The target is a MoaD/ThiS family protein from Lentisphaera, possibly one domain of it: MAHKVKLWGQLKHIAGEEYVEVSGAKTVKELVFHLAEQKTEISEMLLVDGQPNPSILVFVNDNQHLWENPTELQESDAITLMSPIAGG

The starting binder is a nanobody: QVQLVESGGGVVQPGRSLRLSCAASGSVDSIFLSGWYRQAPGKQRELVASILSSSGRTNYADSVKGRFTISRDNSKNTMYLQMNSLKPEDTAVYYCYAHLGYEPAPGYDLLLLYWGQGTQVTVSS

Backbone model:
């Protein structure tokens, strides 16, 4: 099953795309791993020590996904990823 | 540019309540998403609760649902975390945070992250 993942902010600008299609992910964690493999230019933003970077904001259908409460993805879920940078 | 100042932490017995405050100053109208993280000794910082500025929609970690409530007082630019039925596992440093949307040039959008200094919450008998 494929999801069209929206990238926002720094992720979008470094990846060069606003939307990336990710297939075969049943969870947000798997989705992040697959995305990091597909878009190697953003993999160091997405992963820390081989695990999803907890600083990445993930929204599933406009609800913030909580890394402590992983949920299974549904076929129709809309996914948005945002990577913040430190404010001044 | 935003400054965040937490208050309200302390030491309490299990089953008691605390209310944390996070006063925001500066470019507060640009805040898109804000809330609370916590970090217990030896653990990674975890999201506790968040609130979207536009809709007021809230989200909570499963471990605090039904016990904690995030809210805002627009007149004071202050966000609160009401923590009821506290447990020893709630012991942590609590940080308020804010994400600001910022567009320094057309079509070039940034998400800025600001943190408070943290406030200690200790739940022990």
């Amino acid at each position: 099953m494929a999801h069209k993942v929206k990238l926002w902010g720094q992720l979008k600008h470094i990846a060069g795309e606003e939307y990336v299609e990710v297939s075969g992910a049943k969870t947000v964690k798997e989705l992040v791993f697959h995305l990091a493999e597909q878009k190697t230019e953003i993999s160091e933003m997405l992963l820390v020590d081989g695990q999803p970077n907890p600083s990445i904001l993930v929204f599933v259908n406009d609800n913030q996904h909580l890394w402590e409460n992983p949920t299974e993805l549904q076929e129709s879920d809309a996914i948005t990823l945002m990577s913040p940078i430190a404010g001044g | 540019q935003v400054q965040l100042v937490e208050s309200g932490g302390g030491v309490v017995q299990p089953g008691r309540s605390l209310r944390l405050s996070c006063a925001a100053s500066g470019s507060v109208d640009s805040i898109f998403l804000s809330g609370w993280y916590r970090q217990a000794p030896g653990k990674q910082r975890e999201l506790v609760a968040s609130i979207l500025s536009s809709s007021g929609r809230t989200n909570y970690a499963d471990s605090v649902k039904g016990r904690f409530t995030i809210s805002r007082d627009n007149s004071k630019n202050t966000m609160y975390l009401q923590m009821n039925s506290l447990k020893p596992e709630d012991t942590a440093v609590y940080y308020c945070y804010a994400h600001l949307g910022y567009e320094p040039a057309p079509g070039y959008d940034l998400l800025l992250l600001y943190w408070g200094q943290g406030t200690q919450v200790t739940v022990s008998s």

The site spans the target's W8–H13 stretch, strand residues L57, F59 and M82, the D62–E68 region and the S83–G88 tail. Numbering runs sequentially along each chain, without an antibody scheme, and mutations always belong to the binder. All structures here are modeled, so read every binding effect as a prediction. The starting nanobody is our first working design.

## Mutant 1

Q: Is G101→I predicted to gain affinity?

A: Yes, and it becomes the working design. In CDR3, glycine had no steady contact, whereas isoleucine rests against target W8. Covering that aromatic ring probably helps, even though binder D109 loses its salt bridge to target K12 and some hydrogen bonds.

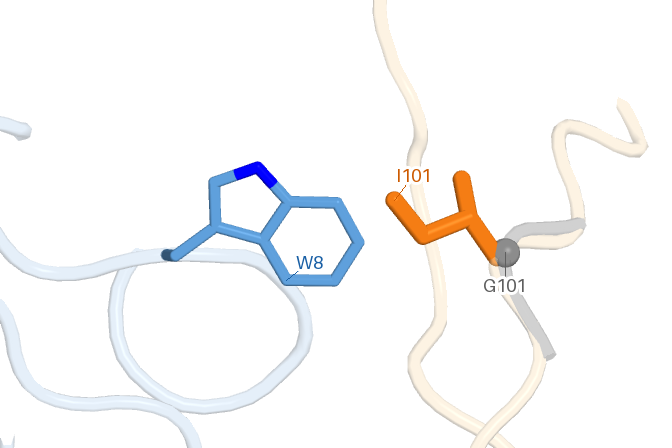
G101→I beside target W8, with the old side chain gray, the new one orange and target residues blue. These views use one predicted model apiece and draw its polar contacts as dashes; the text counts only contacts that most of the models share.

## Mutant 2

Q: Should we expect L111→Y to bind more strongly or more weakly than the working design?

A: Far more weakly. This CDR3 leucine nestles among target W8, L57, M82 and P84, its backbone hydrogen-bonded to I85. Tyrosine yields no reliable docking, perhaps because the hydrophobic pocket demands leucine's shape.

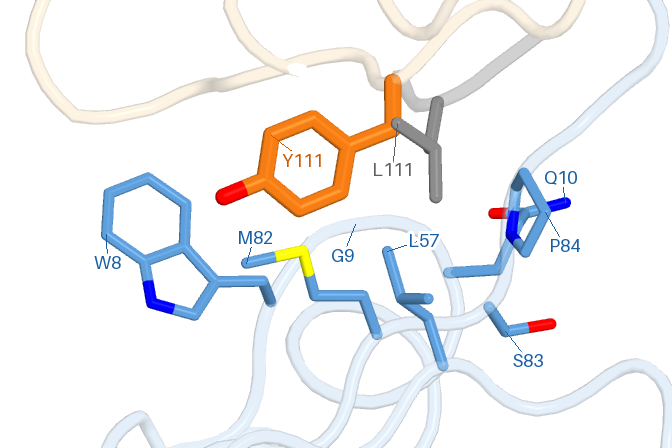
L111→Y among target W8, L57, M82 and P84.

## Mutant 3

Q: Does D109→E + L112→V weaken or strengthen predicted binding?

A: It strengthens it, and both CDR3 mutations carry forward. The longer glutamate restores the salt bridge to target K12 while still touching W8. Valine keeps leucine's contact with target I85. The bridge may help, but we cannot divide the credit.

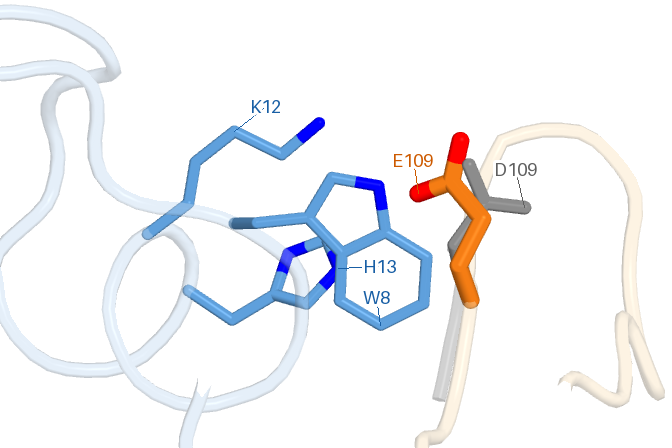
D109→E near target W8, K12 and H13.

## Mutant 4

Q: Would passing over I101→V + L111→K mean missing a better binder?

A: No, predicted binding falls sharply, and the complex cannot be placed with confidence. Valine shortens the side chain covering target W8, while lysine brings charge to the hydrophobic pocket. Burying that charge seems the likelier problem.

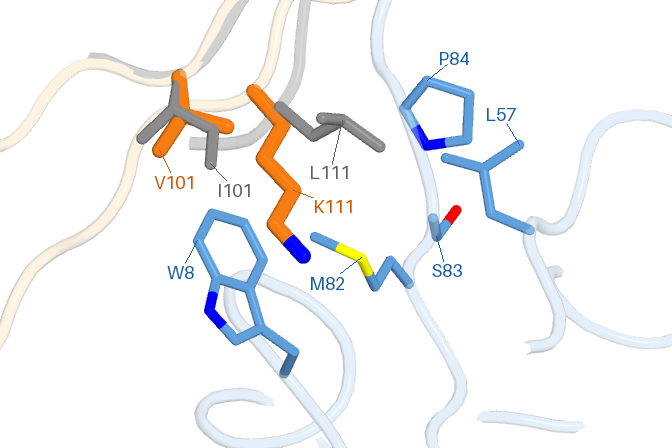
L111→K + I101→V laid onto the earlier pose, near target W8, L57, M82 and P84.

## Mutant 5

Q: Is R57→T + H99→I + I101→F expected to bind worse than the working design?

A: Yes, much worse. In CDR2, arginine hydrogen-bonded to target N63, which threonine only grazes. In CDR3, the new I99 still meets target L57 and P84, and F101 still meets W8. However, binder L33 and L111 both lose target L57, suggesting disturbed packing.

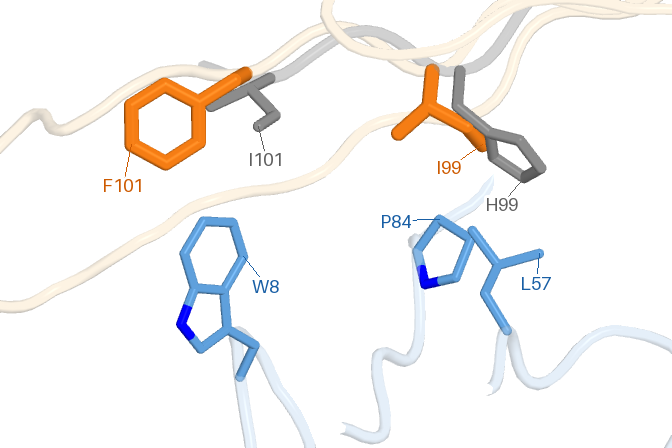
H99→I + I101→F with target W8, L57 and P84.

## Mutant 6

Q: Does F32→L + G107→H + E109→H raise predicted affinity?

A: Yes, and this becomes the working design. In CDR1, leucine keeps target M82 but gives up F59. Binder H107 only brushes target K12, and H109 retains W8 without the salt bridge. The contacts don't explain the gain, though the bridge appears dispensable.

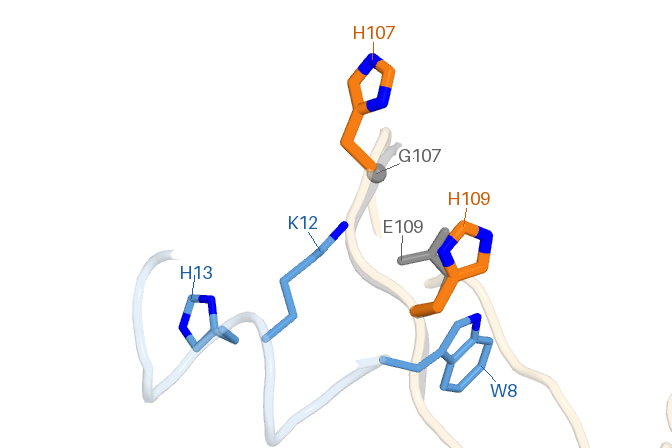
E109→H + G107→H near target W8, K12 and H13.

## Mutant 7

Q: Is H99→I + H109→E modeled as the stronger binder or the weaker one?

A: The weaker, by a wide margin. Glutamate regains target K12 but leaves W8, and isoleucine keeps histidine's partners, L57 and P84. Binder L33 slips from target L57 to F59, as in mutant 5. Their shared H99→I is therefore suspect, though never tested alone.

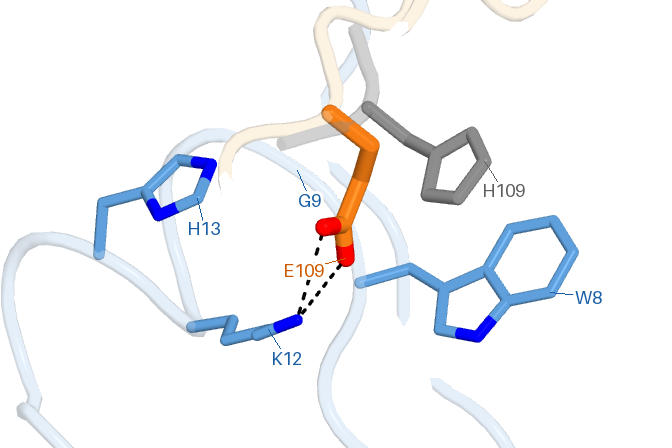
H109→E near target W8, G9, K12 and H13.

## Mutant 8

Q: Does L52→V tighten or loosen predicted binding?

A: It loosens it greatly. This CDR2 leucine lies against target F59, which the shorter valine hardly reaches. Binder R57 also loses its hydrogen bond to target N63. One carbon's worth of reach seems to support both contacts.

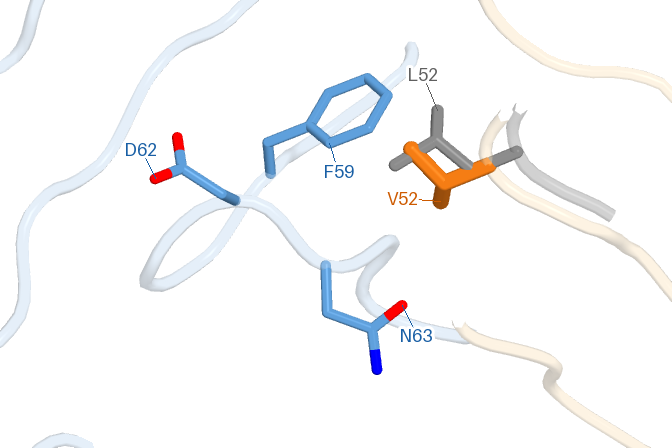
L52→V beside target F59, D62 and N63.

## Mutant 9

Q: If we set aside I101→P + H107→G, do we lose a better binder?

A: No, it is predicted to bind far worse. Position 107 is marginal to the interface either way, but proline nearly abandons target W8. Binder L32, L33 and L52 lose their hydrophobic partners too, so proline's rigid backbone may shift the whole fit.

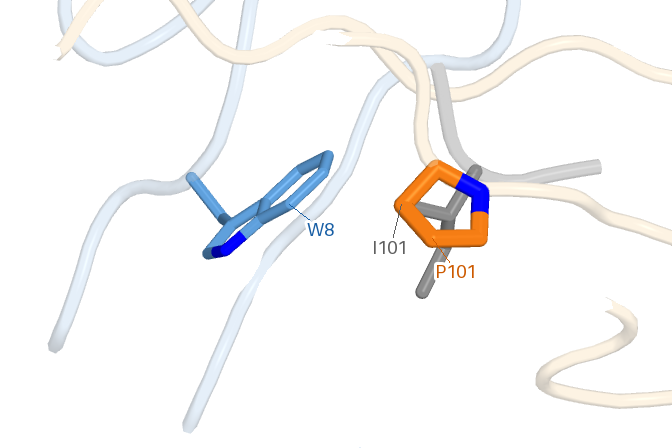
I101→P beside target W8.

## Mutant 10

Q: Does R57→T + H109→D + L113→M leave predicted binding worse?

A: Yes, far worse. In CDR3, methionine adds contact with target P84 and preserves the backbone bonds to I85 and G87, while aspartate keeps W8. Threonine again forfeits the hydrogen bond to target N63, a plausible but unseparated cause.

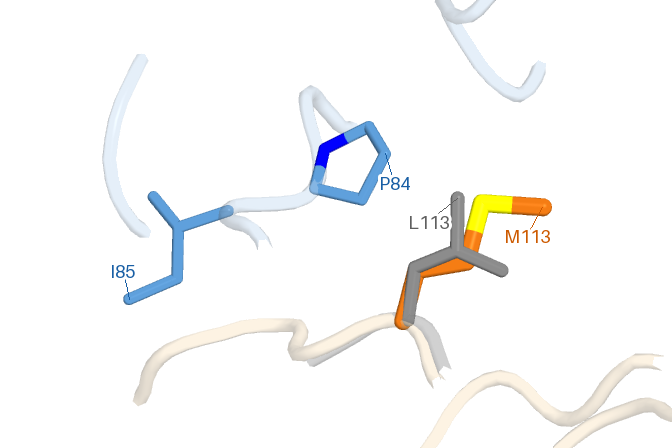
L113→M beside target P84 and I85.

## Mutant 11

Q: Is L111→F + V112→A + L113→P a predicted gain in affinity?

A: No, it is a large loss, with no trustworthy binding geometry. Phenylalanine may crowd the pocket, and alanine offers target I85 less surface. Proline lacks the backbone NH that could help pair this stretch with the target's tail. Any of these could contribute.

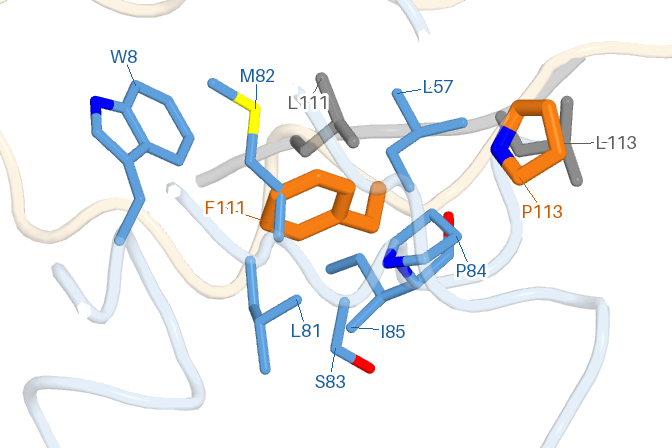
L111→F + L113→P laid onto the earlier pose, near target W8, L57, M82, P84 and I85.

## Mutant 12

Q: Which is the better forecast for R57→G + L111→Q: stronger binding or weaker?

A: Much weaker, and the docking is uncertain. Glycine removes the side chain that reached target N63. Glutamine is close to leucine in size, but its polar amide probably suits the oily pocket poorly.

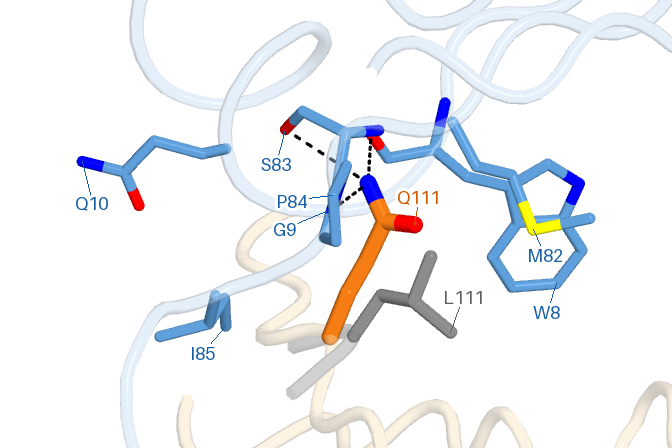
L111→Q near target W8, Q10, M82 and P84.

## Mutant 13

Q: Does L32→W + Y108→R weaken or strengthen binding in the model?

A: It weakens it. Tryptophan touches target F59 as well as M82, and CDR3's new arginine adds a hydrogen bond to target H13, where tyrosine simply rested. Yet binder L33 loses target L57, and binder E46 nears the like-charged target E68. Those costs may outweigh the additions.

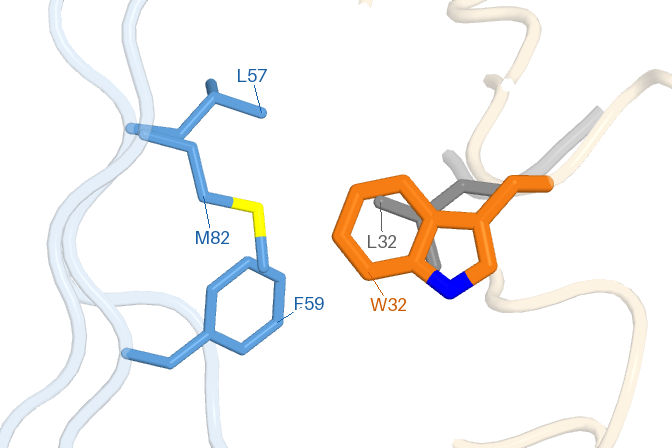
L32→W beside target L57, F59 and M82.

## Mutant 14

Q: Would leaving out R57→L + L113→Y cost us a better binder?

A: No, predicted binding declines. Tyrosine spreads over target P84, I85 and A86 with the backbone bonds intact. Leucine still touches target N63 but cannot hydrogen-bond through its side chain, so the extra packing may not repay that loss.

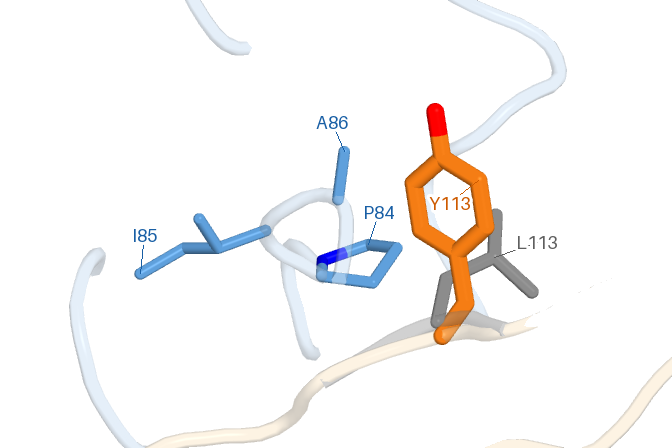
L113→Y against target P84, I85 and A86.

## Mutant 15

Q: Should H99→L + Y114→N bind worse than the working design?

A: Yes, far worse by prediction, with no dependable arrangement to inspect. Histidine sat against target L57 and P84, and the CDR3 tyrosine against G87. Both rings are gone, and either flat surface might have mattered.

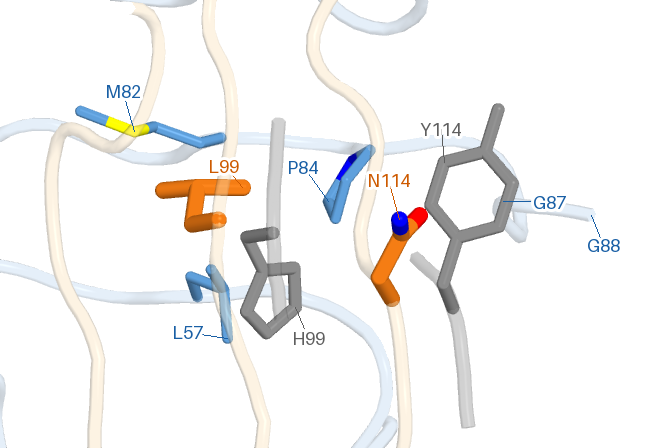
H99→L + Y114→N near target L57, M82, P84, G87 and G88.

## Mutant 16

Q: Does L111→Y improve predicted affinity in the current working design?

A: No, it drops steeply, and again no convincing complex emerges. Changes elsewhere since mutant 2 have apparently made no room for tyrosine among target W8, L57, M82 and P84.

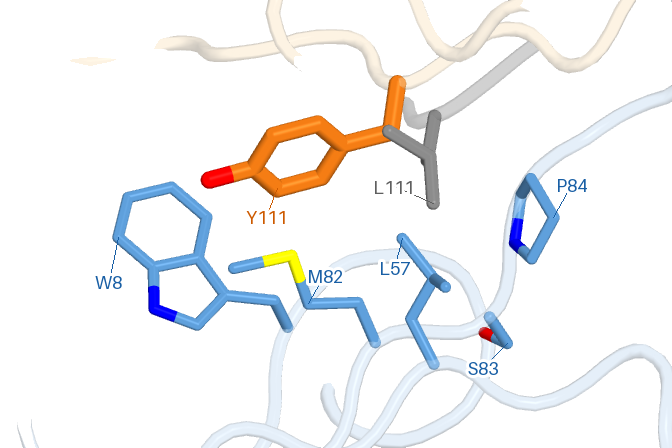
L111→Y among target W8, L57, M82, S83 and P84.

## Mutant 17

Q: Do we expect a stronger or a weaker binder from L33→H + Y114→N?

A: A much weaker one, whose placement is unresolved. Histidine puts a polar ring where CDR1's leucine met target L57, and asparagine removes the ring over target G87. Y114→N recurs from mutant 15, but neither mutant isolates it.

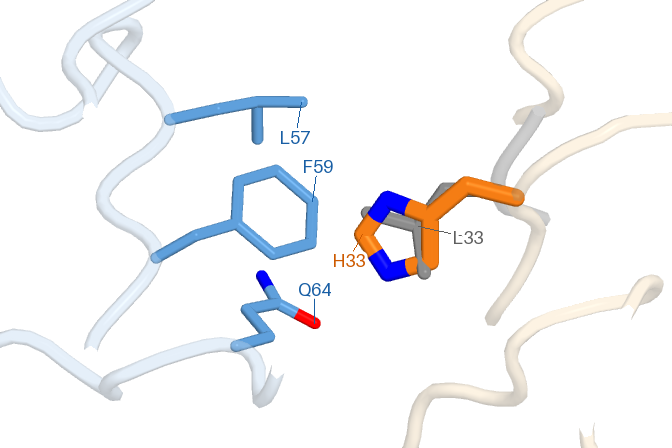
L33→H laid onto the earlier pose, near target L57, F59 and Q64.

## Mutant 18

Q: Which way does R57→Q + N59→I + L113→Y move predicted binding?

A: Sharply down. Glutamine trades the hydrogen bond to target N63 for one to Q64's backbone. CDR2's new isoleucine touches target Q64 as well as L66, and tyrosine again covers the tail. Contacts multiply, so they explain little, although the N63 bond is once more missing.

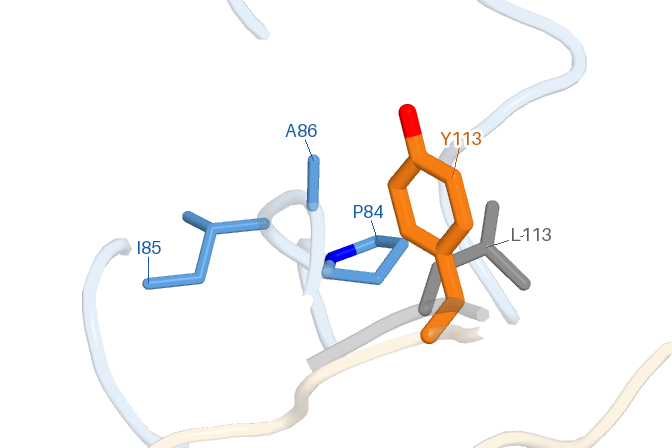
L113→Y beside target P84, I85 and A86.

## Mutant 19

Q: Would skipping L111→I mean overlooking a better binder?

A: No, predicted binding is weaker. Isoleucine keeps target W8, M82, P84 and the I85 backbone bond, and its backbone gains a hydrogen bond to Q10. But it loses target L57. Even an isomer, branching nearer the backbone, seems to fill the pocket less well.

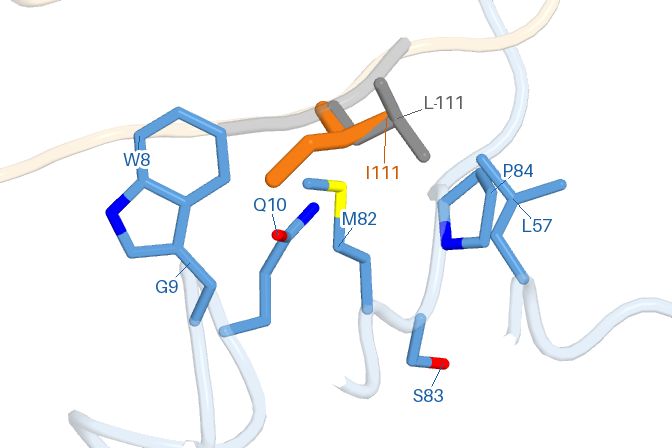
L111→I near target W8, Q10, L57, M82 and P84.

## What the predictions favor

The best design is mutant 6, which differs from the start by F32→L + G101→I + G107→H + D109→H + L112→V. It is predicted to bind far better than the start, with a confidently modeled interface: QVQLVESGGGVVQPGRSLRLSCAASGSVDSILLSGWYRQAPGKQRELVASILSSSGRTNYADSVKGRFTISRDNSKNTMYLQMNSLKPEDTAVYYCYAHLIYEPAPHYHLLVLYWGQGTQVTVSS

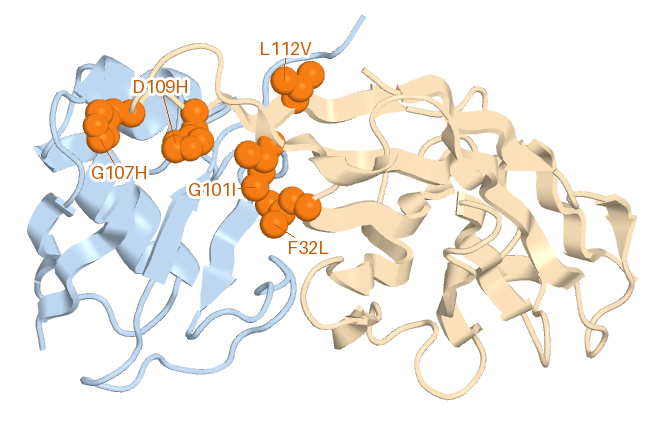
The final complex, with the target pale blue, the binder pale orange and side chains that differ from the start as orange spheres.

The predictions favor a closely fitted hydrophobic center. Binder position 111 wants leucine among target W8, L57, M82 and P84, since every mutant with an aromatic, polar, charged or differently branched replacement fares worse. Isoleucine at binder 101 covers target W8, and leucine at 52 reaches target F59. Each is supported by a single mutation.

Along the target's tail, the models favor backbone hydrogen bonds from binder 111 and 113 to I85 and G87. Evidence from combined mutations, which is less certain, supports keeping binder R57 for its hydrogen bond to target N63, the rings of H99 and Y114, and leucines at 32 and 33 against target M82 and L57.

Avoid shortening binder 52, disturbing the leucine at 111 or putting proline in CDR3's contact positions. A salt bridge to target K12 appears optional, and added contacts at the edges bring no predicted gain in mutants that give up existing packing or the N63 bond.